A helical minibinder against a Bacteroidota RING-type domain protein

The starting design is a 93-residue minibinder whose two helices lie against the helical region of its target, a RING-type domain-containing protein from Bacteroidota, possibly represented here by a single domain. All structures and effects of sequence changes described here are computed, not measured.

Target sequence: MAEVRIACPKCDWEPDGKPYWSCTCGHVWNTFDTGGRCPACKKQWEWTQCVVHAGGCLAMSPHLDWYRGLDEWLEEEISKIEVIVETS

Starting design: EQEEQENGGGFYTRIFFFIMRIIQILIEIYKILLKIYKSADSETKKIITKLLKIILKLLKKLQKIMRALRKKSKKNPTPAPAQNAFADDDDDD

Here is the predicted structure of the unmutated complex.
């Protein structure tokens, strides 16, 4: 409930910051640093495969589905700010 | 004629990510303002409260935009290439 989570929609594997993803242009990077855009050739990747060798699975899922609980997290942060504003 | 709208999946993903980054920055700013607030005098606390109200309004607007972008991305999916996972250090033999 605390933070924005990045996790595989199928198995809940959470990326660890390492650059597991490759573009057709040959560039390798952490896709979650760029929202699925290759920083070398600017190609936008709409799907992101999980990483079985790092503890995930083989599923391919829409890139946006990896950003888990974002709405709930933001609701929680908004509520915290509302309390502070009300009591100040 | 409406190529940008028909290709909106990739476009909406880019804008969604950008807005998510803005939200993260606003949250970091609010956390900094809270740290200052704790030891601030009465006049500074009033200024920080005004800033927090502005941040709150922005966060609520950005949340609505994010929800709309996610909906549009799902309603108008574009064919997107699959992205290959690259195996980690297990292959450094």
């Amino acid at each position: 409930m605390a933070e924005v989570r990045i996790a595989c929609p199928k198995c809940d594997w959470e990326p660890d910051g390492k650059p597991y993803w490759s573009c057709t242009c040959g560039h390798v990077w952490n896709t979650f640093d760029t929202g699925g855009r290759c920083p070398a050739c600017k190609k936008q990747w709409e799907w992101t495969q999980c990483v079985v060798h790092a503890g995930g699975c083989l599923a391919m899922s829409p890139h946006l589905d990896w950003y888990r609980g974002l709405d709930e997290w933001l609701e929680e942060e908004i509520s915290k700010i509302e309390v502070i504003v009300e009591t100040s | 004629e409406q190529e940008e709208q028909e290709n909106g999946g990739g476009f909406y993903t880019r804008i969604f990510f950008f807005i998510m980054r803005i939200i993260q920055i606003l949250i970091e700013i609010y956390k900094i303002l809270l740290k200052i607030y704790k030891s601030a005098d009465s006049e500074t606390k009033k200024i920080i409260t005004k800033l927090l109200k502005i941040i709150l309004k922005l966060l609520k607007k950005l949340q609505k935009i994010m929800r709309a972008l996610r909906k549009k991305s799902k309603k108008n999916p574009t064919p997107a290439p699959a992205q290959n996972a690259f195996a980690d250090d297990d292959d450094d033999d």

The binder's first helix lays Phe16, Phe17, Met20, Ile23 and Ile27 along a largely nonpolar strip that includes target Leu64, Tyr67, Leu70, Trp73 and Leu74. Its second helix sets Leu56 and Leu59 against target Ile78, while Lys60, Arg67 and Lys74 form salt bridges with target Glu82, Asp71, Glu75 and Asp65. A tail reaches target Tyr20 and Ser22 and ends in a run of aspartates. Each variant is compared with its parent, the best design up to that point.

1. Predicted binding by the D88H variant surpasses that of the parent. Neither side chain at this tail position holds a steady target contact, although binder Lys60 now also rests against target Glu82. Removing negative charge may suit an acidic target, but the contacts offer no clear explanation. This variant becomes the parent.

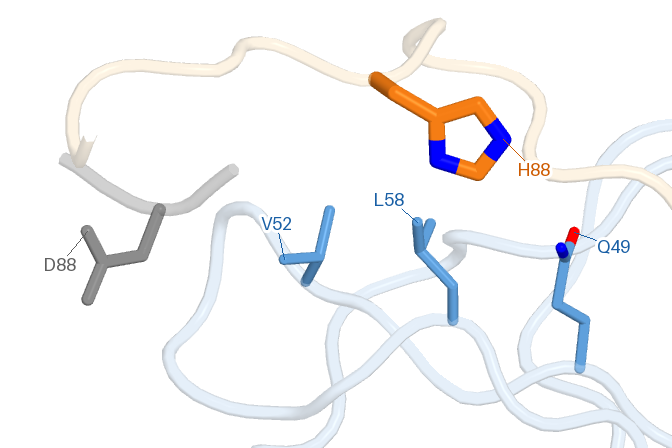
D88H near target Gln49, Val52 and Leu58, with the old side chain gray, the new one orange and target residues blue. Here and below, any dashes link polar atoms that lie close in one sampled model; the text goes by what most predictions agree on, which may be fewer bonds.

2. For the R21K/L34M variant, the computed strength of binding persists, and the parent stays. Both changes lie in the first helix. Position 21 keeps its positive charge and has no lasting target partner, while Met34 covers target Ile84 as leucine does, suggesting that either nonpolar side chain serves.

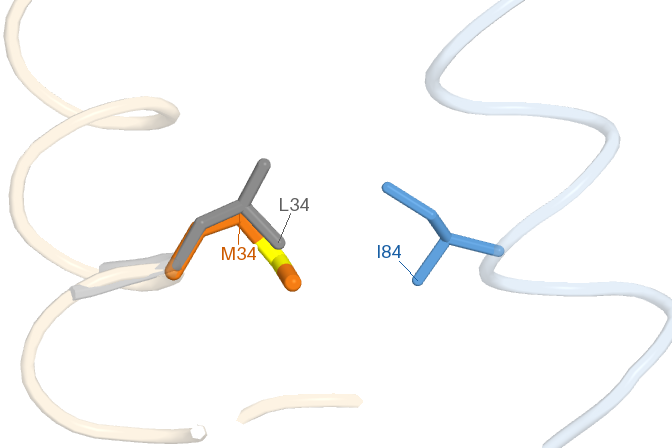
L34M beside target Ile84.

3. The N84F mutation is predicted to spare affinity for the target. In the binder's tail, Asn84 only grazes target Tyr20, Ser22 and Gln49, whereas phenylalanine settles against target Met60. Binder Pro81 also gains backbone hydrogen bonds to target Glu46 and Trp47. These contacts bring no net advantage, and the change is not kept.

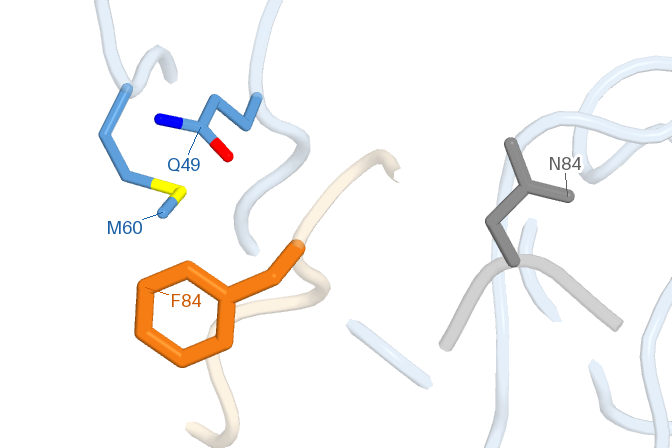
N84F with target Gln49 and Met60.

4. Modelled binding by the I23L/N76H variant resembles that of the parent, which is retained. In the first helix, Ile23 touches both target Trp73 and Leu74, but leucine reaches only Leu74. In the tail, His76 gives up the asparagine's faint contact with target Trp47. Both small losses appear tolerable.

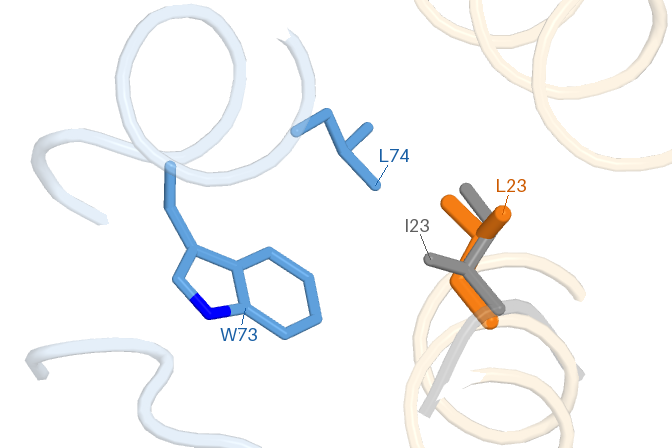
I23L with target Trp73 and Leu74.

5. For the Y37Q/L56H variant, the expected strength of binding holds level. Binder position 37 loses a marginal contact with target Ser88. In the second helix, His56 keeps the leucine's contacts with target Ile81 and Glu82 but not Ile78, and binder Lys60 loses its salt bridge to Glu82. This site evidently accepts some polarity. Neither change is adopted.

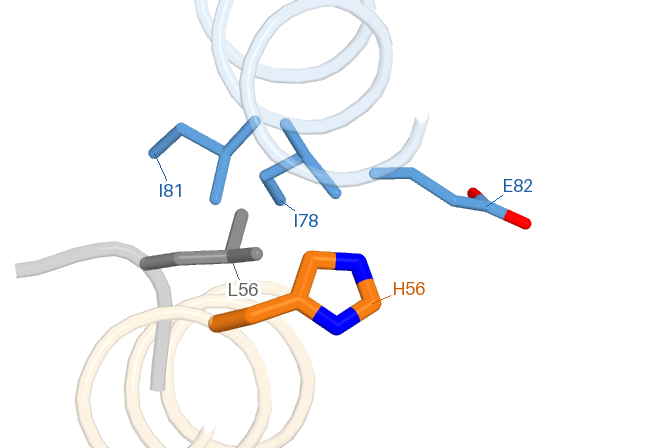
L56H among target Ile78, Ile81 and Glu82.

6. The L59F/N84T mutations compromise predicted affinity for the target and are discarded. In the second helix, Leu59 meets target Ile78, and phenylalanine extends to Ile81 as well. Thr84, like the asparagine, only skims the target around Ser22 and Gln49. The ring may crowd the helices, though the two changes cannot be separated here.

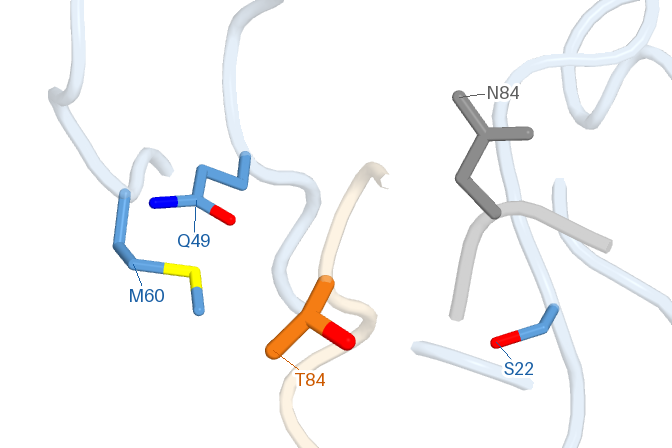
N84T near target Ser22, Gln49 and Met60.

7. Computed binding by the F17M/P81A variant matches that of the parent. In the first helix, methionine preserves the phenylalanine's contacts with target Gly35 and Tyr67, losing Thr34. In the tail, Ala81 forms backbone hydrogen bonds with target Glu46 and Trp47, where proline makes only glancing contacts. Methionine may be an adequate substitute, or gain and loss may cancel. The parent stands.

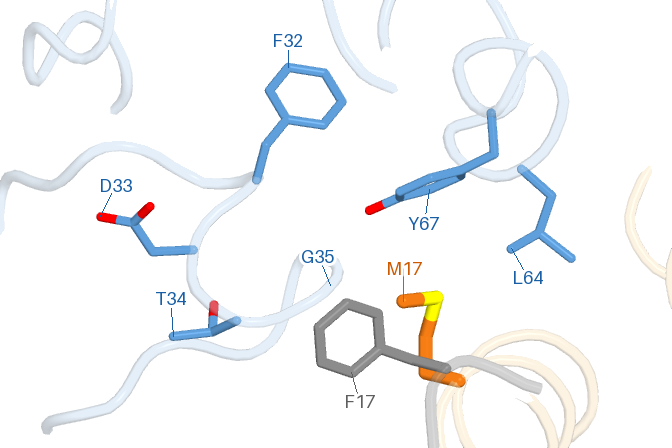
F17M with target Thr34, Gly35, Leu64 and Tyr67.

8. For the A85G variant, the predicted strength of binding is essentially unchanged. Binder Ala85 merely brushes target Tyr20 and Trp21, and glycine holds no steady contact. The methyl group seems to contribute little, and the parent is kept.

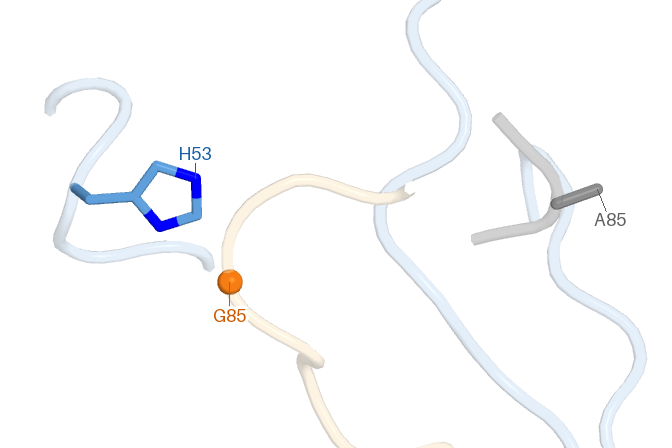
A85G near target His53.

9. The N7R/L59I mutations leave modelled affinity about where it is and are not carried forward. Position 7, in the binder's opening loop, engages the target in neither form. Ile59 rests on target Ile78 just as leucine does, consistent with a site that accepts an aliphatic side chain of this size.

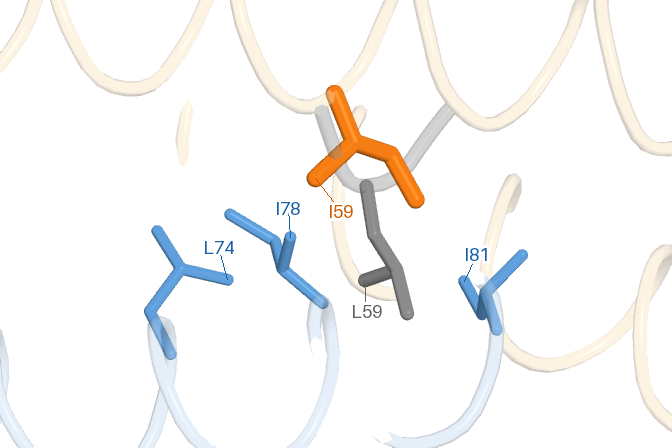
L59I with target Leu74, Ile78 and Ile81.

10. Predicted binding by the F17V/I55P variant trails that of the parent, which remains in place. The short Val17 retains target Gly35 but no longer reaches Thr34 or Tyr67. Pro55 loses the isoleucine's light contact with target Ile81 and puts a residue without a backbone hydrogen-bond donor inside the second helix. Lost packing, helix distortion or both could be responsible.

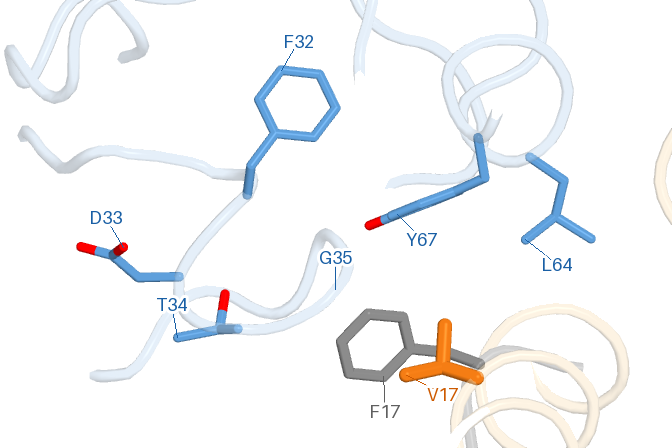
F17V with target Thr34, Gly35, Leu64 and Tyr67.

11. For the Y37W variant, the computed strength of binding persists. Tryptophan, like tyrosine, only grazes target Ser88 from the binder's first helix, so the larger ring apparently finds little more to cover. New contacts elsewhere with target Ala2 and Val4 bring no evident benefit, and the change is dropped.

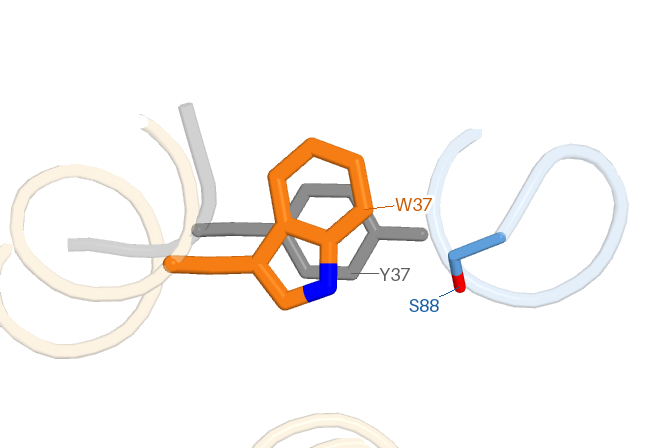
Y37W beside target Ser88.

12. The D90L mutation is expected to spare affinity for the target. Neither side chain at this tail position has a steady partner on the target. Removing a negative charge from the tail is therefore not always enough to help, and the parent stays.

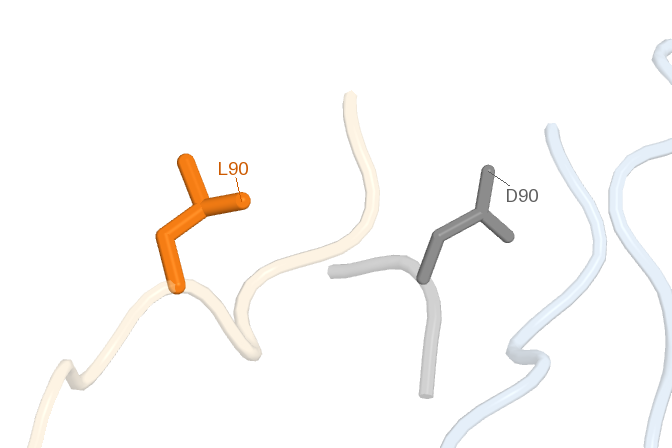
D90L, with no target residue close enough to be drawn.

13. Modelled binding by the L59Y variant falls far behind that of the parent, and the change is rejected. Tyrosine keeps the leucine's contact with target Ile78 and adds Glu77 and Ile81, while binder Lys60 no longer lies against target Glu82. Together with the phenylalanine and isoleucine variants, this suggests that an aromatic ring is too bulky here, even though it touches more of the target.

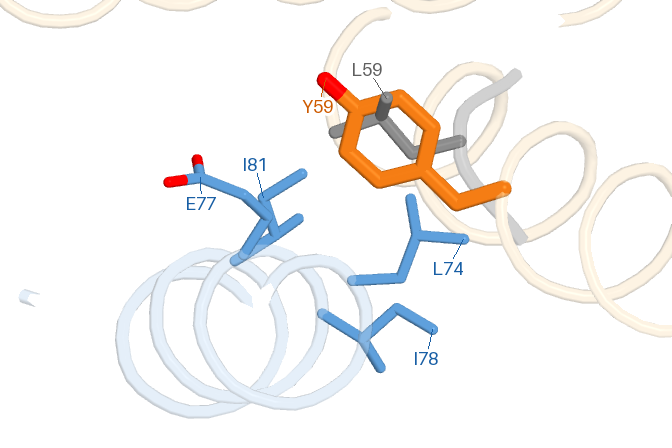
L59Y among target Leu74, Glu77, Ile78 and Ile81.

14. For the Q63L/D89A variant, the predicted strength of binding holds steady. In the second helix, Leu63 keeps target Leu74 but gives up the glutamine's contact with Ile78 and its hydrogen bonds to Asp71 and Glu75. Ala89 loses the aspartate's contact with target His53. A new salt bridge from binder Arg70 to target Asp71 may compensate. The parent is retained.

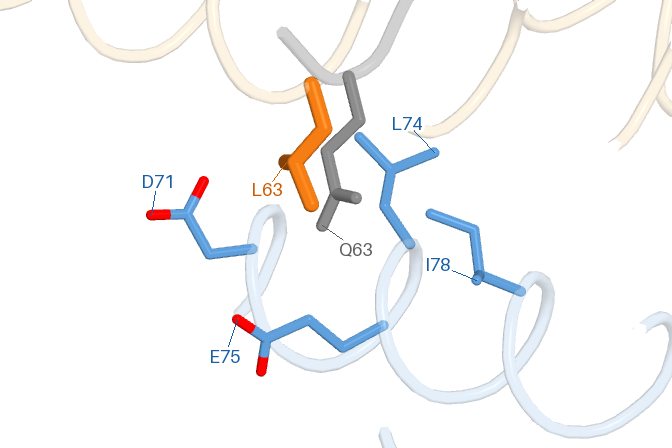
Q63L with target Asp71, Leu74, Glu75 and Ile78.

15. The K74R/D91P mutations boost predicted affinity for the target. In the second helix, Arg74 preserves the lysine's salt bridge to target Asp65 and also lays its larger side chain against Pro62. Nearby, binder Ser73 gains a backbone hydrogen bond to target Trp47, and binder Tyr12 and Thr13 add contacts with target Glu46. Position 91 has no steady contact in either form. Arginine offers the more visible explanation, but neither change is tested alone. This variant becomes the parent.

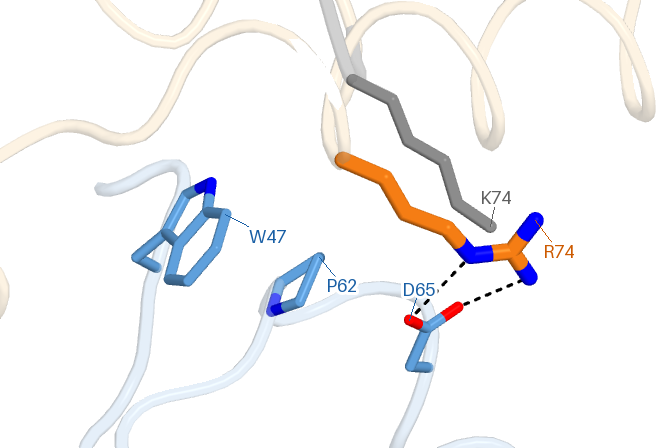
K74R with target Trp47, Pro62 and Asp65.

16. Computed binding by the L56E/R70E variant trails that of the parent by a wide margin, and both changes are discarded. Glu56 still touches target Ile81 and Glu82, but now brings a like charge to the latter. Glu70 loses the arginine's contact with target Leu64 and approaches Asp65. The recently gained contacts with target Glu46 and Trp47 also disappear. Repulsion is a likely cause, though its division between the two sites is unknown.

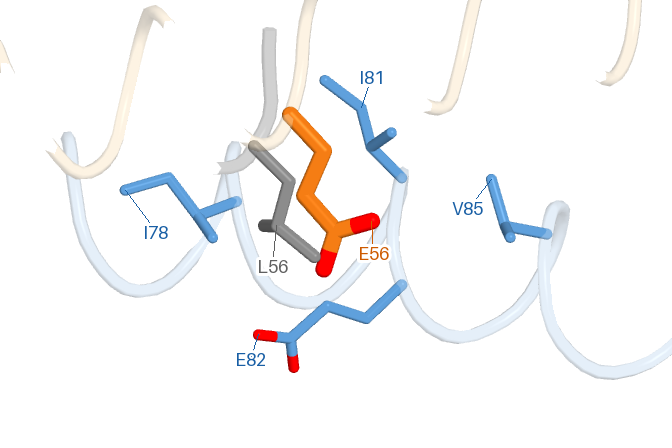
L56E among target Ile78, Ile81, Glu82 and Val85.

17. For the E6R variant, the expected strength of binding stays about the same. Neither side chain in the binder's opening loop holds on to the target, so reversing this charge seems to matter little. The parent is kept.

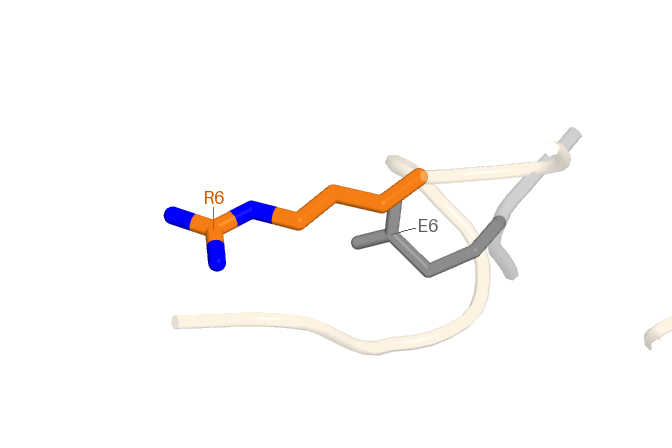
E6R, with no target residue near enough to be shown.

18. The K45R mutation makes little difference to predicted affinity and is not adopted. It exchanges one basic side chain for another in the second helix, and neither engages the target. Binder Leu56 regains contact with target Ile78, without apparent benefit.

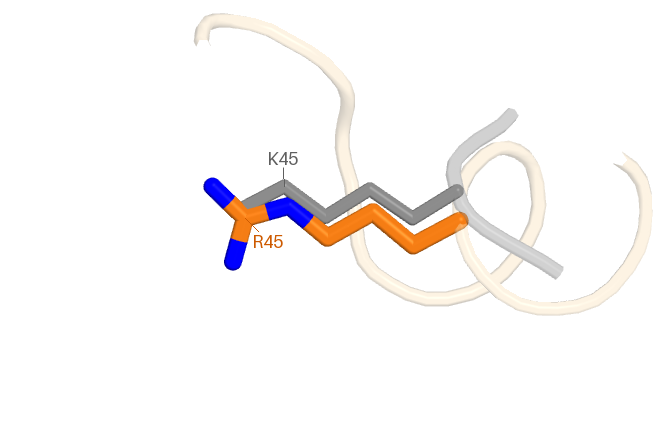
K45R, with no target residue within drawing range.

The best design overall is variant 15, which carries D88H, K74R and D91P. It is predicted to bind better than the starting design, and its interface is modelled with confidence.

Final design: EQEEQENGGGFYTRIFFFIMRIIQILIEIYKILLKIYKSADSETKKIITKLLKIILKLLKKLQKIMRALRKKSRKNPTPAPAQNAFAHDDPDD

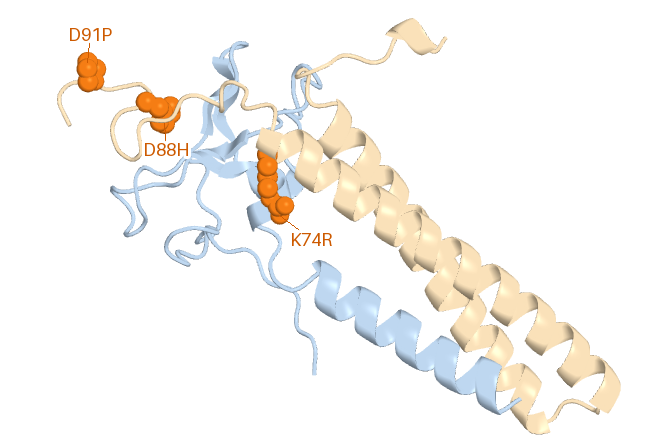
The whole final complex, with the target pale blue, the binder pale orange and side chains that differ from the start as orange spheres.

The predictions favor a binder that covers the target's nonpolar strip, from Leu64 to Val85, with well-fitted hydrophobic side chains. Binder positions 16, 17, 20, 23, 27, 30, 34, 56 and 59 carry this packing. Position 17 appears to need enough reach to meet target Tyr67, as phenylalanine and methionine have. Position 59 suits leucine or isoleucine, while position 56 tolerates histidine as well as leucine.

Along the target's acidic border, the models favor basic residues, with binder Arg67 facing Asp71 and Glu75, Arg74 facing Asp65 and Pro62, and Lys60 facing Glu82, although that last bridge appears dispensable. The favored tail has histidine at 88 and proline at 91, for reasons the contacts leave open. The predictions argue against aromatic rings at 59 and, from paired changes only, against glutamates at 56 and 70, valine at 17 and proline within the second helix.